Scientist: How does a small helical binder grip a surface where greasy side chains sit among charges and exposed loop backbone? It has to cover the nonpolar parts without stranding the polar ones. Our target is endonuclease V from a Deltaproteobacteria bacterium.

Target sequence: MSVNIPIRRLERLKSLQKDLASKIIVRPLNIENGFIAGVDVSYNKDLGFCSVVVLRYPELEVINVYNAKRTVRFPYIPGFLSFREMPVVLKAFERVREDIFLIFCDGQGIAHPRGFGLASHIGVELNLPSIGCAKSRLVGEYSEPDSSRGSYSPLYYKDKVVGVVLRTRDGVSPVFVSIGNKIDIDSAVRYTLNCSRTRIPEPLRLAHHFVTEYRKRD

Starting binder, 90 residues: MSDYERKLEEARRLLSKAERKLRRIEDGVDDDDYSQFKHMKRAYAFLKSFLEKLEKSSPSGSPRQEMRAELLLEAAMELSSMVNQFRRSR

The two are predicted to dock like this:
Amino acid sequence: MSVNIPIRRLERLKSLQKDLASKIIVRPLNIENGFIAGVDVSYNKDLGFCSVVVLRYPELEVINVYNAKRTVRFPYIPGFLSFREMPVVLKAFERVREDIFLIFCDGQGIAHPRGFGLASHIGVELNLPSIGCAKSRLVGEYSEPDSSRGSYSPLYYKDKVVGVVLRTRDGVSPVFVSIGNKIDIDSAVRYTLNCSRTRIPEPLRLAHHFVTEYRKRD
Amino acid sequence: MSDYERKLEEARRLLSKAERKLRRIEDGVDDDDYSQFKHMKRAYAFLKSFLEKLEKSSPSGSPRQEMRAELLLEAAMELSSMVNQFRRSR
């Protein structure tokens, strides 16, 4: 159960993350109707569970839930946790029948020390638009946004805007929104707001709910 | 203070903060979240050991030593984020 891994392997994985980050595409996304997904992973010991929840956009009605589980082989290493999650995430997405135009991921996109968080990893691997929406900051500096829904402040890291700190609900803690892949920040803000009935976008709230229920049935 | 030493100092600060948060929530972790909680504790132990190894090294200014300090700091930042999100996920 040790997380003991040679430091040289972590150096190689960091190099891989930088290479993969170079494949991120930034562009506007303007799809008004279609299918979106939320994805979340939960663990019981060395078994990883993933749920992909497909919703109709903009209605936010659940269309399907796709589950997968796998034994996790990659050790627990902060900064590299997407490598643990990717196998079960890919397995769950193989089952998805709908033509997804956007994925919401619980975590960061480019707002990451190497510009390649979980949301970017998923988006690049699947070649799909993706948004990272996290409950807390990983990197960067910001001013607190105003308290009203829709208010946001830029998140600056290494002299670049890497995301926004977005108020999705009046007077509630903001979320940290960053580009994953094939989207720009203005589009990511718009989709995040349109998908948020509470603090957390519905795709992510539902993905968390279903993966928790899935793990409990096992 | 060198960039190397600054990175180690910041990594120590982040790891100390994460440990305190993990201790505060340990008695209240419900069964649904216990596996993730244990993952974070194990990650903390690994990164603490990594920090201690680097602290024993004399600063040399080598690119490899600097790369390892940067890797440790980045990993400590991610652990801190994981711990913060865990506490507020409900």
């Amino acid at each position: 159960m040790s997380v003991n891994i040679p430091i040289r392997r972590l150096e190689r994985l960091k190099s891989l993350q930088k290479d993969l980050a170079s494949k991120i595409i930034v562009r506007p996304l303007n799809i008004e109707n279609g299918f979106i997904a939320g994805v979340d992973v939960s663990y019981n010991k060395d078994l990883g569970f993933c749920s992909v929840v497909v919703l109709r956009y903009p209605e936010l009605e659940v269309i399907n839930v796709y589950n997968a589980k796998r034994t996790v082989r990659f050790p627990y290493i902060p900064g590299f946790l997407s490598f643990r999650e990717m196998p079960v995430v890919l397995k769950a997405f193989e089952r998805v029948r709908e033509d997804i135009f956007l994925i919401f991921c619980d975590g960061q996109g480019i707002a990451h020390p190497r510009g390649f968080g979980l949301a970017s990893h998923i988006g690049v691997e699947l070649n799909l638009p993706s948004i990272g929406c996290a409950k807390s900051r990983l990197v960067g500096e910001y001013s607190e946004p105003d308290s009203s829904r829709g208010s946001y402040s830029p998140l600056y890291y290494k002299d670049k805007v890497v995301g926004v700190v977005l108020r999705t609900r009046d007077g509630v803690s903001p979320v940290f929104v960053s580009i994953g892949n094939k989207i720009d920040i203005d589009s990511a803000v718009r989709y995040t707001l349109n998908c948020s009935r509470t603090r957390i976008p519905e795709p992510l709230r539902l993905a968390h709910h279903f993966v928790t229920e899935y793990r409990k049935r096992d | 203070m060198s960039d190397y030493e600054r990175k180690l100092e910041e990594a120590r600060r982040l790891l100390s903060k994460a440990e305190r948060k993990l201790r505060r929530i340990e008695d209240g972790v419900d069964d649904d979240d216990y596996s993730q909680f244990k993952h974070m504790k194990r990650a903390y132990a690994f990164l603490k050991s990594f920090l201690e190894k680097l602290e024993k090294s004399s600063p040399s200014g080598s690119p490899r030593q600097e790369m390892r300090a940067e890797l440790l700091l980045e990993a400590a930042m991610e652990l801190s984020s994981m711990v913060n999100q865990f506490r507020r996920s409900r």

Colleague: The binder's second and third helices face that surface. Every structure and every outcome we discuss is computed, not measured. Each mutant is compared with the template, meaning the best binder so far.

Scientist: Take the binder's alanine 43 to glycine and glutamine 85 to aspartate. Ala43, in helix 2, rests on the target's Pro78, and Gln85, in helix 3, on its Ser136.

Colleague: Predicted affinity increases, so this becomes the template. Gly43 only grazes the target, while Asp85 hydrogen-bonds to Ser136 and its backbone. A short carboxylate plausibly suits that loop, though the two mutations are not separated.

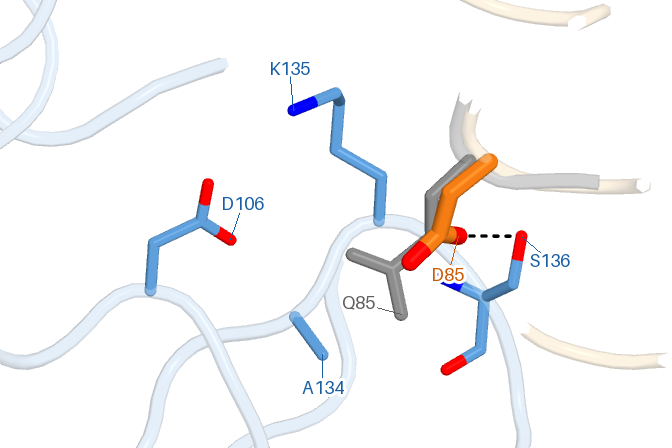
Glutamine 85 to aspartate near the target's Lys135 and Ser136, with the old side chain gray, the new one orange and target residues blue. Only one of the repeated predictions is pictured each time, with dashes for its possible hydrogen bonds; the text counts only contacts that most of the models share.

Scientist: What about arginine 42 to serine with serine 89 to arginine? They just brush the target's Asp46 and Lys135, respectively.

Colleague: Again predicted affinity increases, and both carry forward. Neither new residue holds a steady contact, so the contacts leave the gain unexplained.

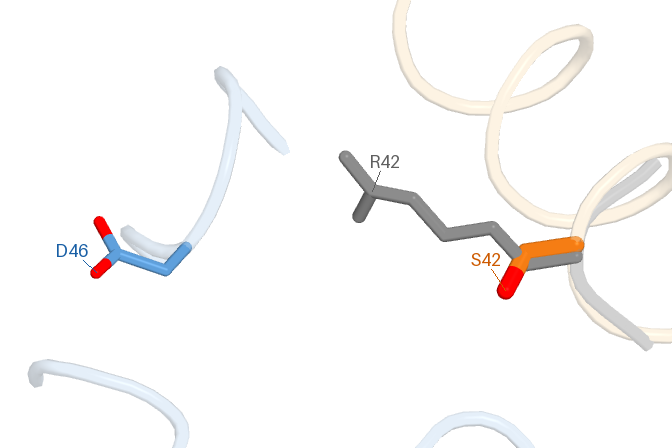
Arginine 42 to serine, beside the target's Asp46.

Scientist: And arginine 68 to histidine with valine 83 to isoleucine, both in helix 3? Arg68 lies on the target's Ile7 and forms a salt bridge with Glu11. Val83 has no steady partner.

Colleague: The pair increases predicted affinity and joins the template. His68 keeps the Ile7 contact and hydrogen-bonds to Glu11, while Ile83 stays unengaged. A compact polar ring may serve both neighbors well, but Ile83 could contribute indirectly.

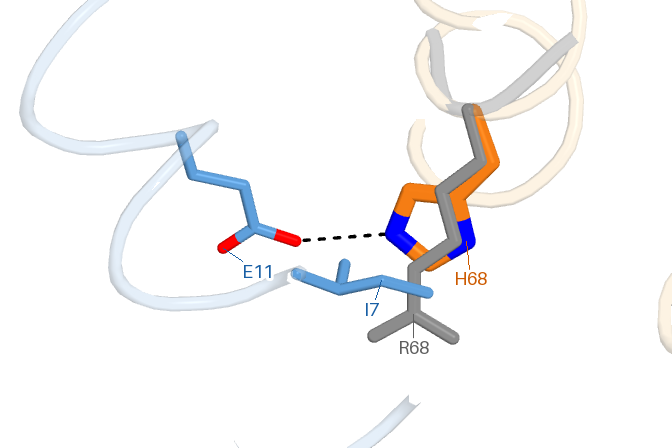
Arginine 68 to histidine, with the target's Ile7 and Glu11.

Scientist: Suppose we change glutamine 36 to glutamate. It skims the target's Tyr43 and Tyr76.

Colleague: Predicted affinity is essentially unchanged, and the template stays. Glu36 finds no lasting partner, so there was probably little to lose.

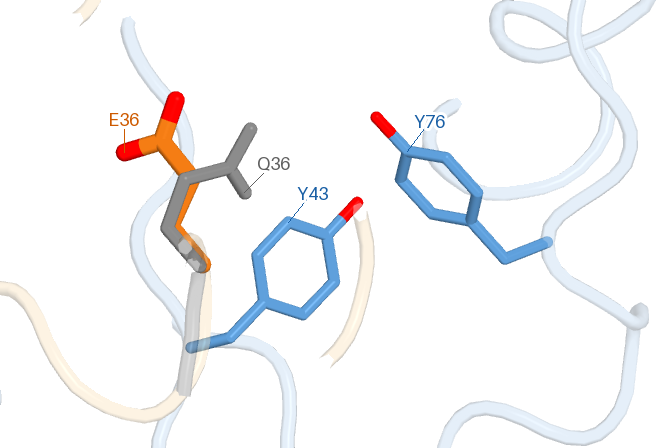
Glutamine 36 to glutamate, near the target's Tyr43 and Tyr76.

Scientist: How about aspartate 32 to glutamate and phenylalanine 46 to methionine, in helix 2? Asp32 pairs with the target's Arg215 and Lys216, and Phe46 sits against its Leu10 and Ile77.

Colleague: Predicted affinity decreases, so neither is kept. Glu32 retains only Lys216. Met46 touches Ile5, Ile77 and Pro78 but leaves Leu10. The lost salt bridge could matter, as could trading a rigid ring for a flexible chain.

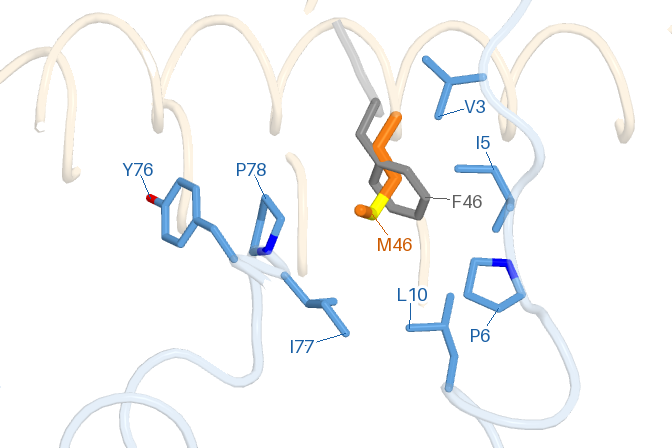
Phenylalanine 46 to methionine, among target residues including Ile5, Leu10, Ile77 and Pro78.

Scientist: Consider methionine 77 to glutamate and asparagine 84 to aspartate, in helix 3. Met77 leans on the target's Val139, and Asn84 grazes Ser136.

Colleague: Here predicted affinity decreases sharply, and we keep the template. Neither acid makes a steady contact, and the binder's Glu70 loses its salt bridge to the target's Lys14. Replacing a nonpolar contact with unpaired charge is a likely cost.

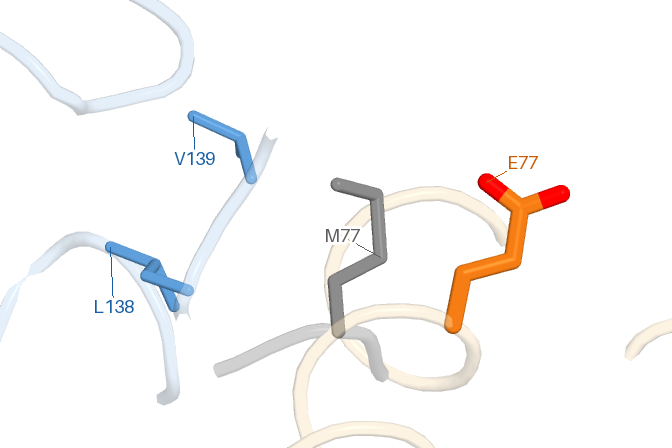
Methionine 77 to glutamate, by the target's Leu138 and Val139.

Scientist: What of glutamate 70 to aspartate with glutamate 78 to glutamine? Glu70 bridges to the target's Lys14 and Lys158. Glu78 touches its Pro78, Gly79, Leu81 and Leu138, and hydrogen-bonds to the Gly79 backbone.

Colleague: That decreases predicted affinity, and both are dropped. Asp70, perhaps too short, engages neither lysine. Gln78 lies against Pro113 and Leu138 without the backbone bond. The binder also shifts, which makes the cause hard to assign.

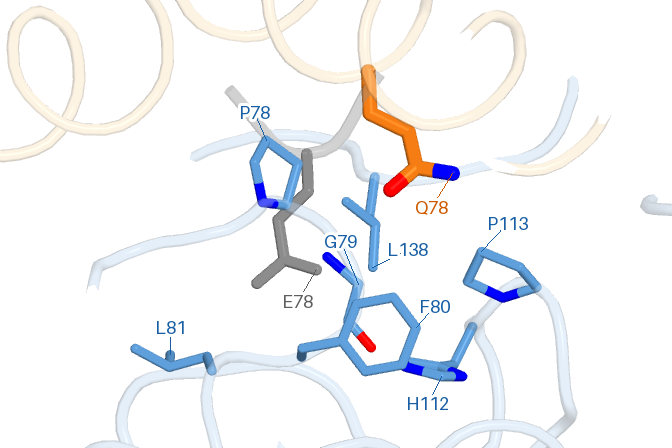
Glutamate 78 to glutamine, amid target residues including Pro78, Gly79, Pro113 and Leu138.

Scientist: Try histidine 68 to valine and arginine 88 to histidine. His68 contacts the target's Ile7 and Glu11. Arg88, in helix 3, hydrogen-bonds to Ser136 and the Lys135 backbone, though close to the like-charged Arg199.

Colleague: There is a large decrease in predicted affinity, so the template stands. Val68 scarcely reaches Ile7 and Leu10, and His88 scarcely reaches Lys135 and Arg199. Both positions lose their hydrogen bonds, which probably accounts for it.

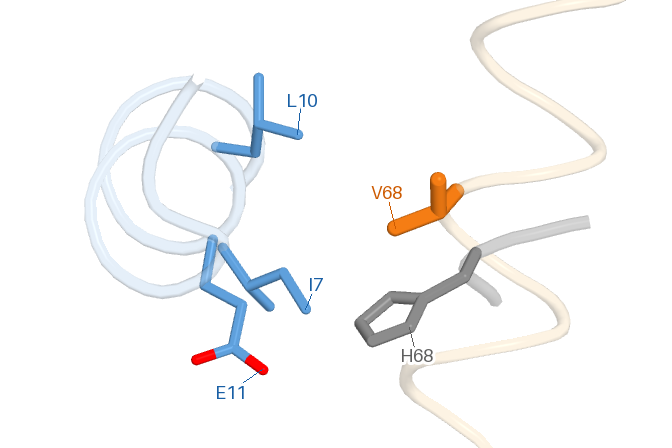
Histidine 68 to valine, with the target's Ile7, Leu10 and Glu11.

Scientist: And serine 81 to asparagine alone? This helix 3 serine hydrogen-bonds to the backbone of the target's Arg137 and nestles against Leu138.

Colleague: Predicted affinity decreases steeply, and Ser81 stays. Asn81 presses on Arg137 and bonds to the Leu138 backbone instead. The binder moves, losing the target contacts of Asp32 and a hydrogen bond from Ser35. I infer that the larger amide fits poorly against this loop.

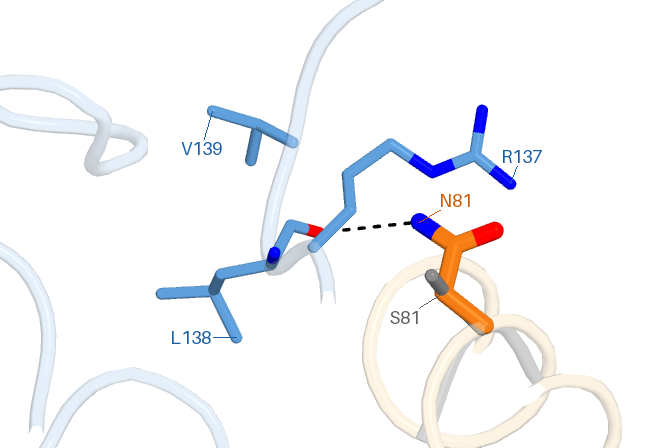
Serine 81 to asparagine, with the old binder laid onto the new pose, by the target's Arg137, Leu138 and Val139.

Scientist: What happens with serine 35 to aspartate and histidine 68 to glutamine? Ser35, in helix 2, touches the target's Tyr43 and Asn44 and bonds to the Lys45 backbone. His68 still meets Ile7 and Glu11.

Colleague: Together they decrease predicted affinity, and we discard them. Asp35 keeps the Lys45 bond but leaves Tyr43 and Asn44. Gln68 keeps the Glu11 bond but leaves Ile7. Lost packing at either position might be responsible.

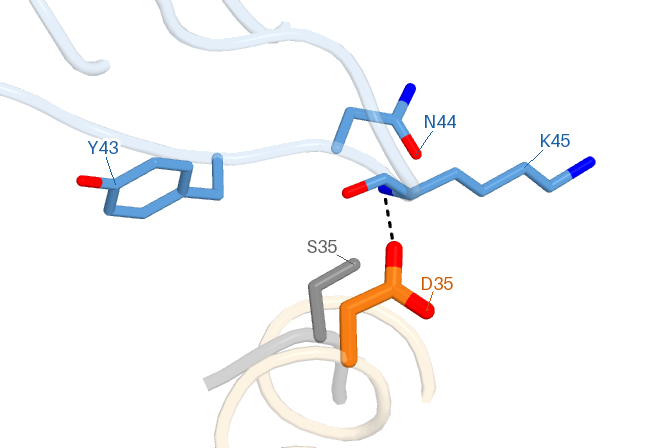
Serine 35 to aspartate, beside the target's Tyr43, Asn44 and Lys45.

Scientist: Now glutamate 78 to serine, by itself. Glu78 still bonds to the target's Gly79 backbone and touches Pro78, Leu81 and Leu138.

Colleague: Predicted affinity increases, making this the template. Ser78 sits against Leu138 and hydrogen-bonds to its backbone. The binder shifts, and its Gln36 and Met82 gain the target's Ser136 and Tyr76. A small hydroxyl may let the helix settle where glutamate and glutamine cannot. Asp32 and Ser35 lose the same bonds as with Asn81, so those losses alone are evidently not decisive.

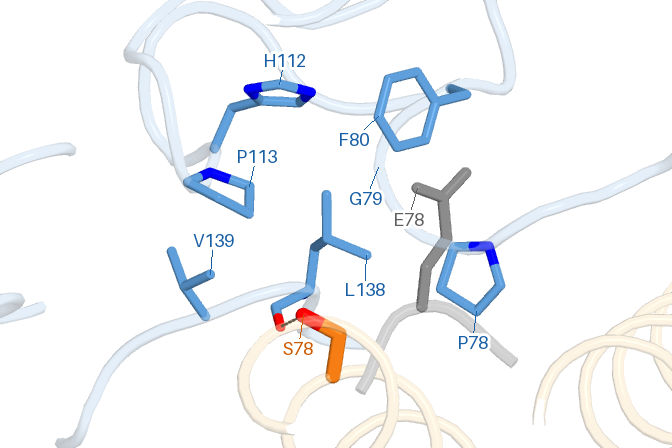
Glutamate 78 to serine, among target residues including Pro78, Gly79, Leu138 and Val139.

Scientist: In this pose, what about glutamine 36 to glutamate with histidine 39 to asparagine? Gln36 bonds to the target's Ser136. His39, also in helix 2, lies on Tyr43 and Tyr76 and bonds to Arg84.

Colleague: Predicted affinity holds about level, and so the template remains. Glu36 preserves the Ser136 bond, while Asn39 keeps only Tyr76. A new salt bridge from the binder's Glu74 to the target's Lys14 may offset the losses.

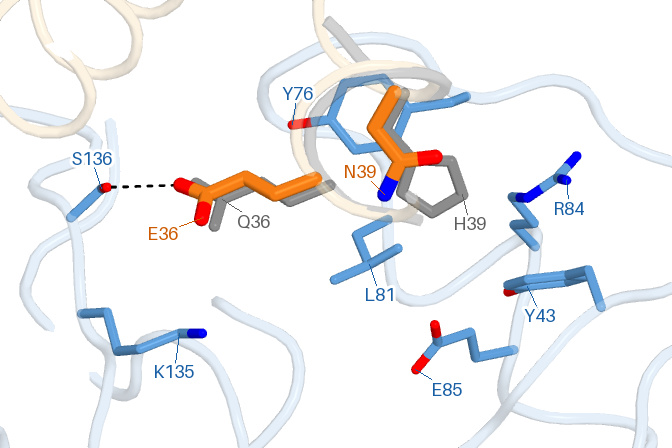
Histidine 39 to asparagine and glutamine 36 to glutamate, near target residues including Tyr43, Tyr76, Arg84 and Ser136.

Scientist: Take aspartate 33 to phenylalanine and leucine 47 to methionine, in helix 2. Asp33 forms a salt bridge with the target's Lys135, and Leu47 rests on Pro78.

Colleague: A marked decrease in predicted affinity follows, and neither carries forward. Met47 still touches Pro78, but Phe33 has no steady partner, and the binder's Arg88 loses a salt bridge with the target's Glu144. The lost charge pairs are the likelier cause, although Met47 is not tested alone.

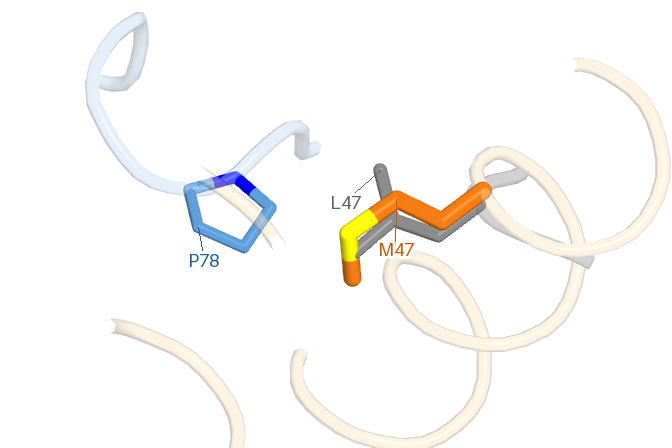
Leucine 47 to methionine, next to the target's Pro78.

Scientist: And histidine 68 to glutamine with phenylalanine 86 to leucine? His68 touches the target's Ile7 and bonds to Glu11. Phe86, in helix 3, just brushes Ser136.

Colleague: Predicted affinity hardly moves, and the template is retained. Leu86 makes no steady contact, while this time Gln68 keeps both Ile7 and Glu11. Doing both jobs may matter more than having a ring.

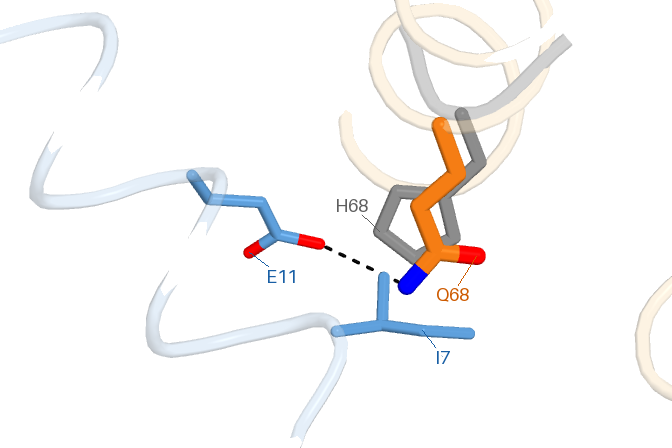
Histidine 68 to glutamine, with the target's Ile7 and Glu11.

Scientist: What about phenylalanine 50 to isoleucine and arginine 88 to lysine? Phe50, in helix 2, covers the target's Ile7. Arg88 now bonds to Tyr142 and pairs with Glu144.

Colleague: There is no clear change in predicted affinity, so neither is adopted. Ile50 still covers Ile7. Lys88 gives up both partners and sits near the target's positive Arg137, and the contacts don't explain why that costs so little.

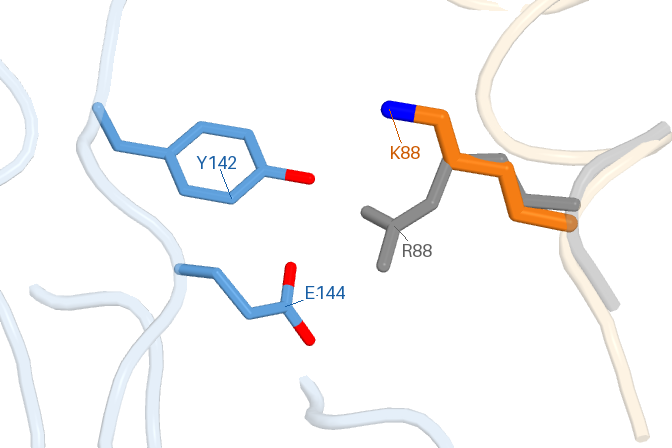
Arginine 88 to lysine, by the target's Tyr142 and Glu144.

Scientist: Which binder comes out best overall?

Colleague: The Ser78 mutant, which also carries Ser42, Gly43, His68, Ile83, Asp85 and Arg89. Its predicted affinity is far above that of the starting binder, and its modelled interface is confident.

Its sequence: MSDYERKLEEARRLLSKAERKLRRIEDGVDDDDYSQFKHMKSGYAFLKSFLEKLEKSSPSGSPRQEMHAELLLEAAMSLSSMINDFRRRR

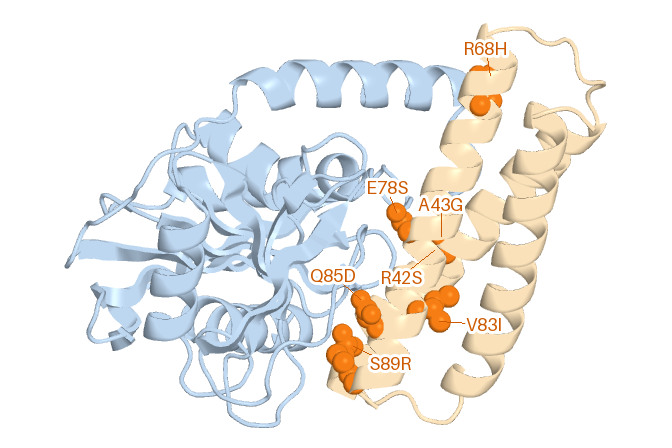
The final complex, with the target pale blue, the binder pale orange and side chains that differ from the start as orange spheres.

Scientist: So what does this target want from a binder?

Colleague: The predictions favor nonpolar side chains at binder positions 46, 47, 50, 71 and 82, covering the target's Ile7, Leu10 and the loop from Tyr76 to Phe80. Position 68 suits histidine or glutamine, touching Ile7 while bonding to Glu11. Along the target's loop from Lys135 to Leu138, they favor small serines at 78 and 81 and aspartates at 33 and 85, which pair with Lys135 and Arg137. The binder's Glu74 adds salt bridges to Arg114 and Lys158, while positions 36, 39, 86 and 88 tolerate some substitution.

They disfavor enlarging Ser81. With less certainty, because these mutations came in pairs, they also disfavor unpaired acids at 77 and 84, a greasy ring at 33, methionine at 46, aspartate at 35, shortening Glu70, and removing the hydrogen bonds of 68 and 88 together.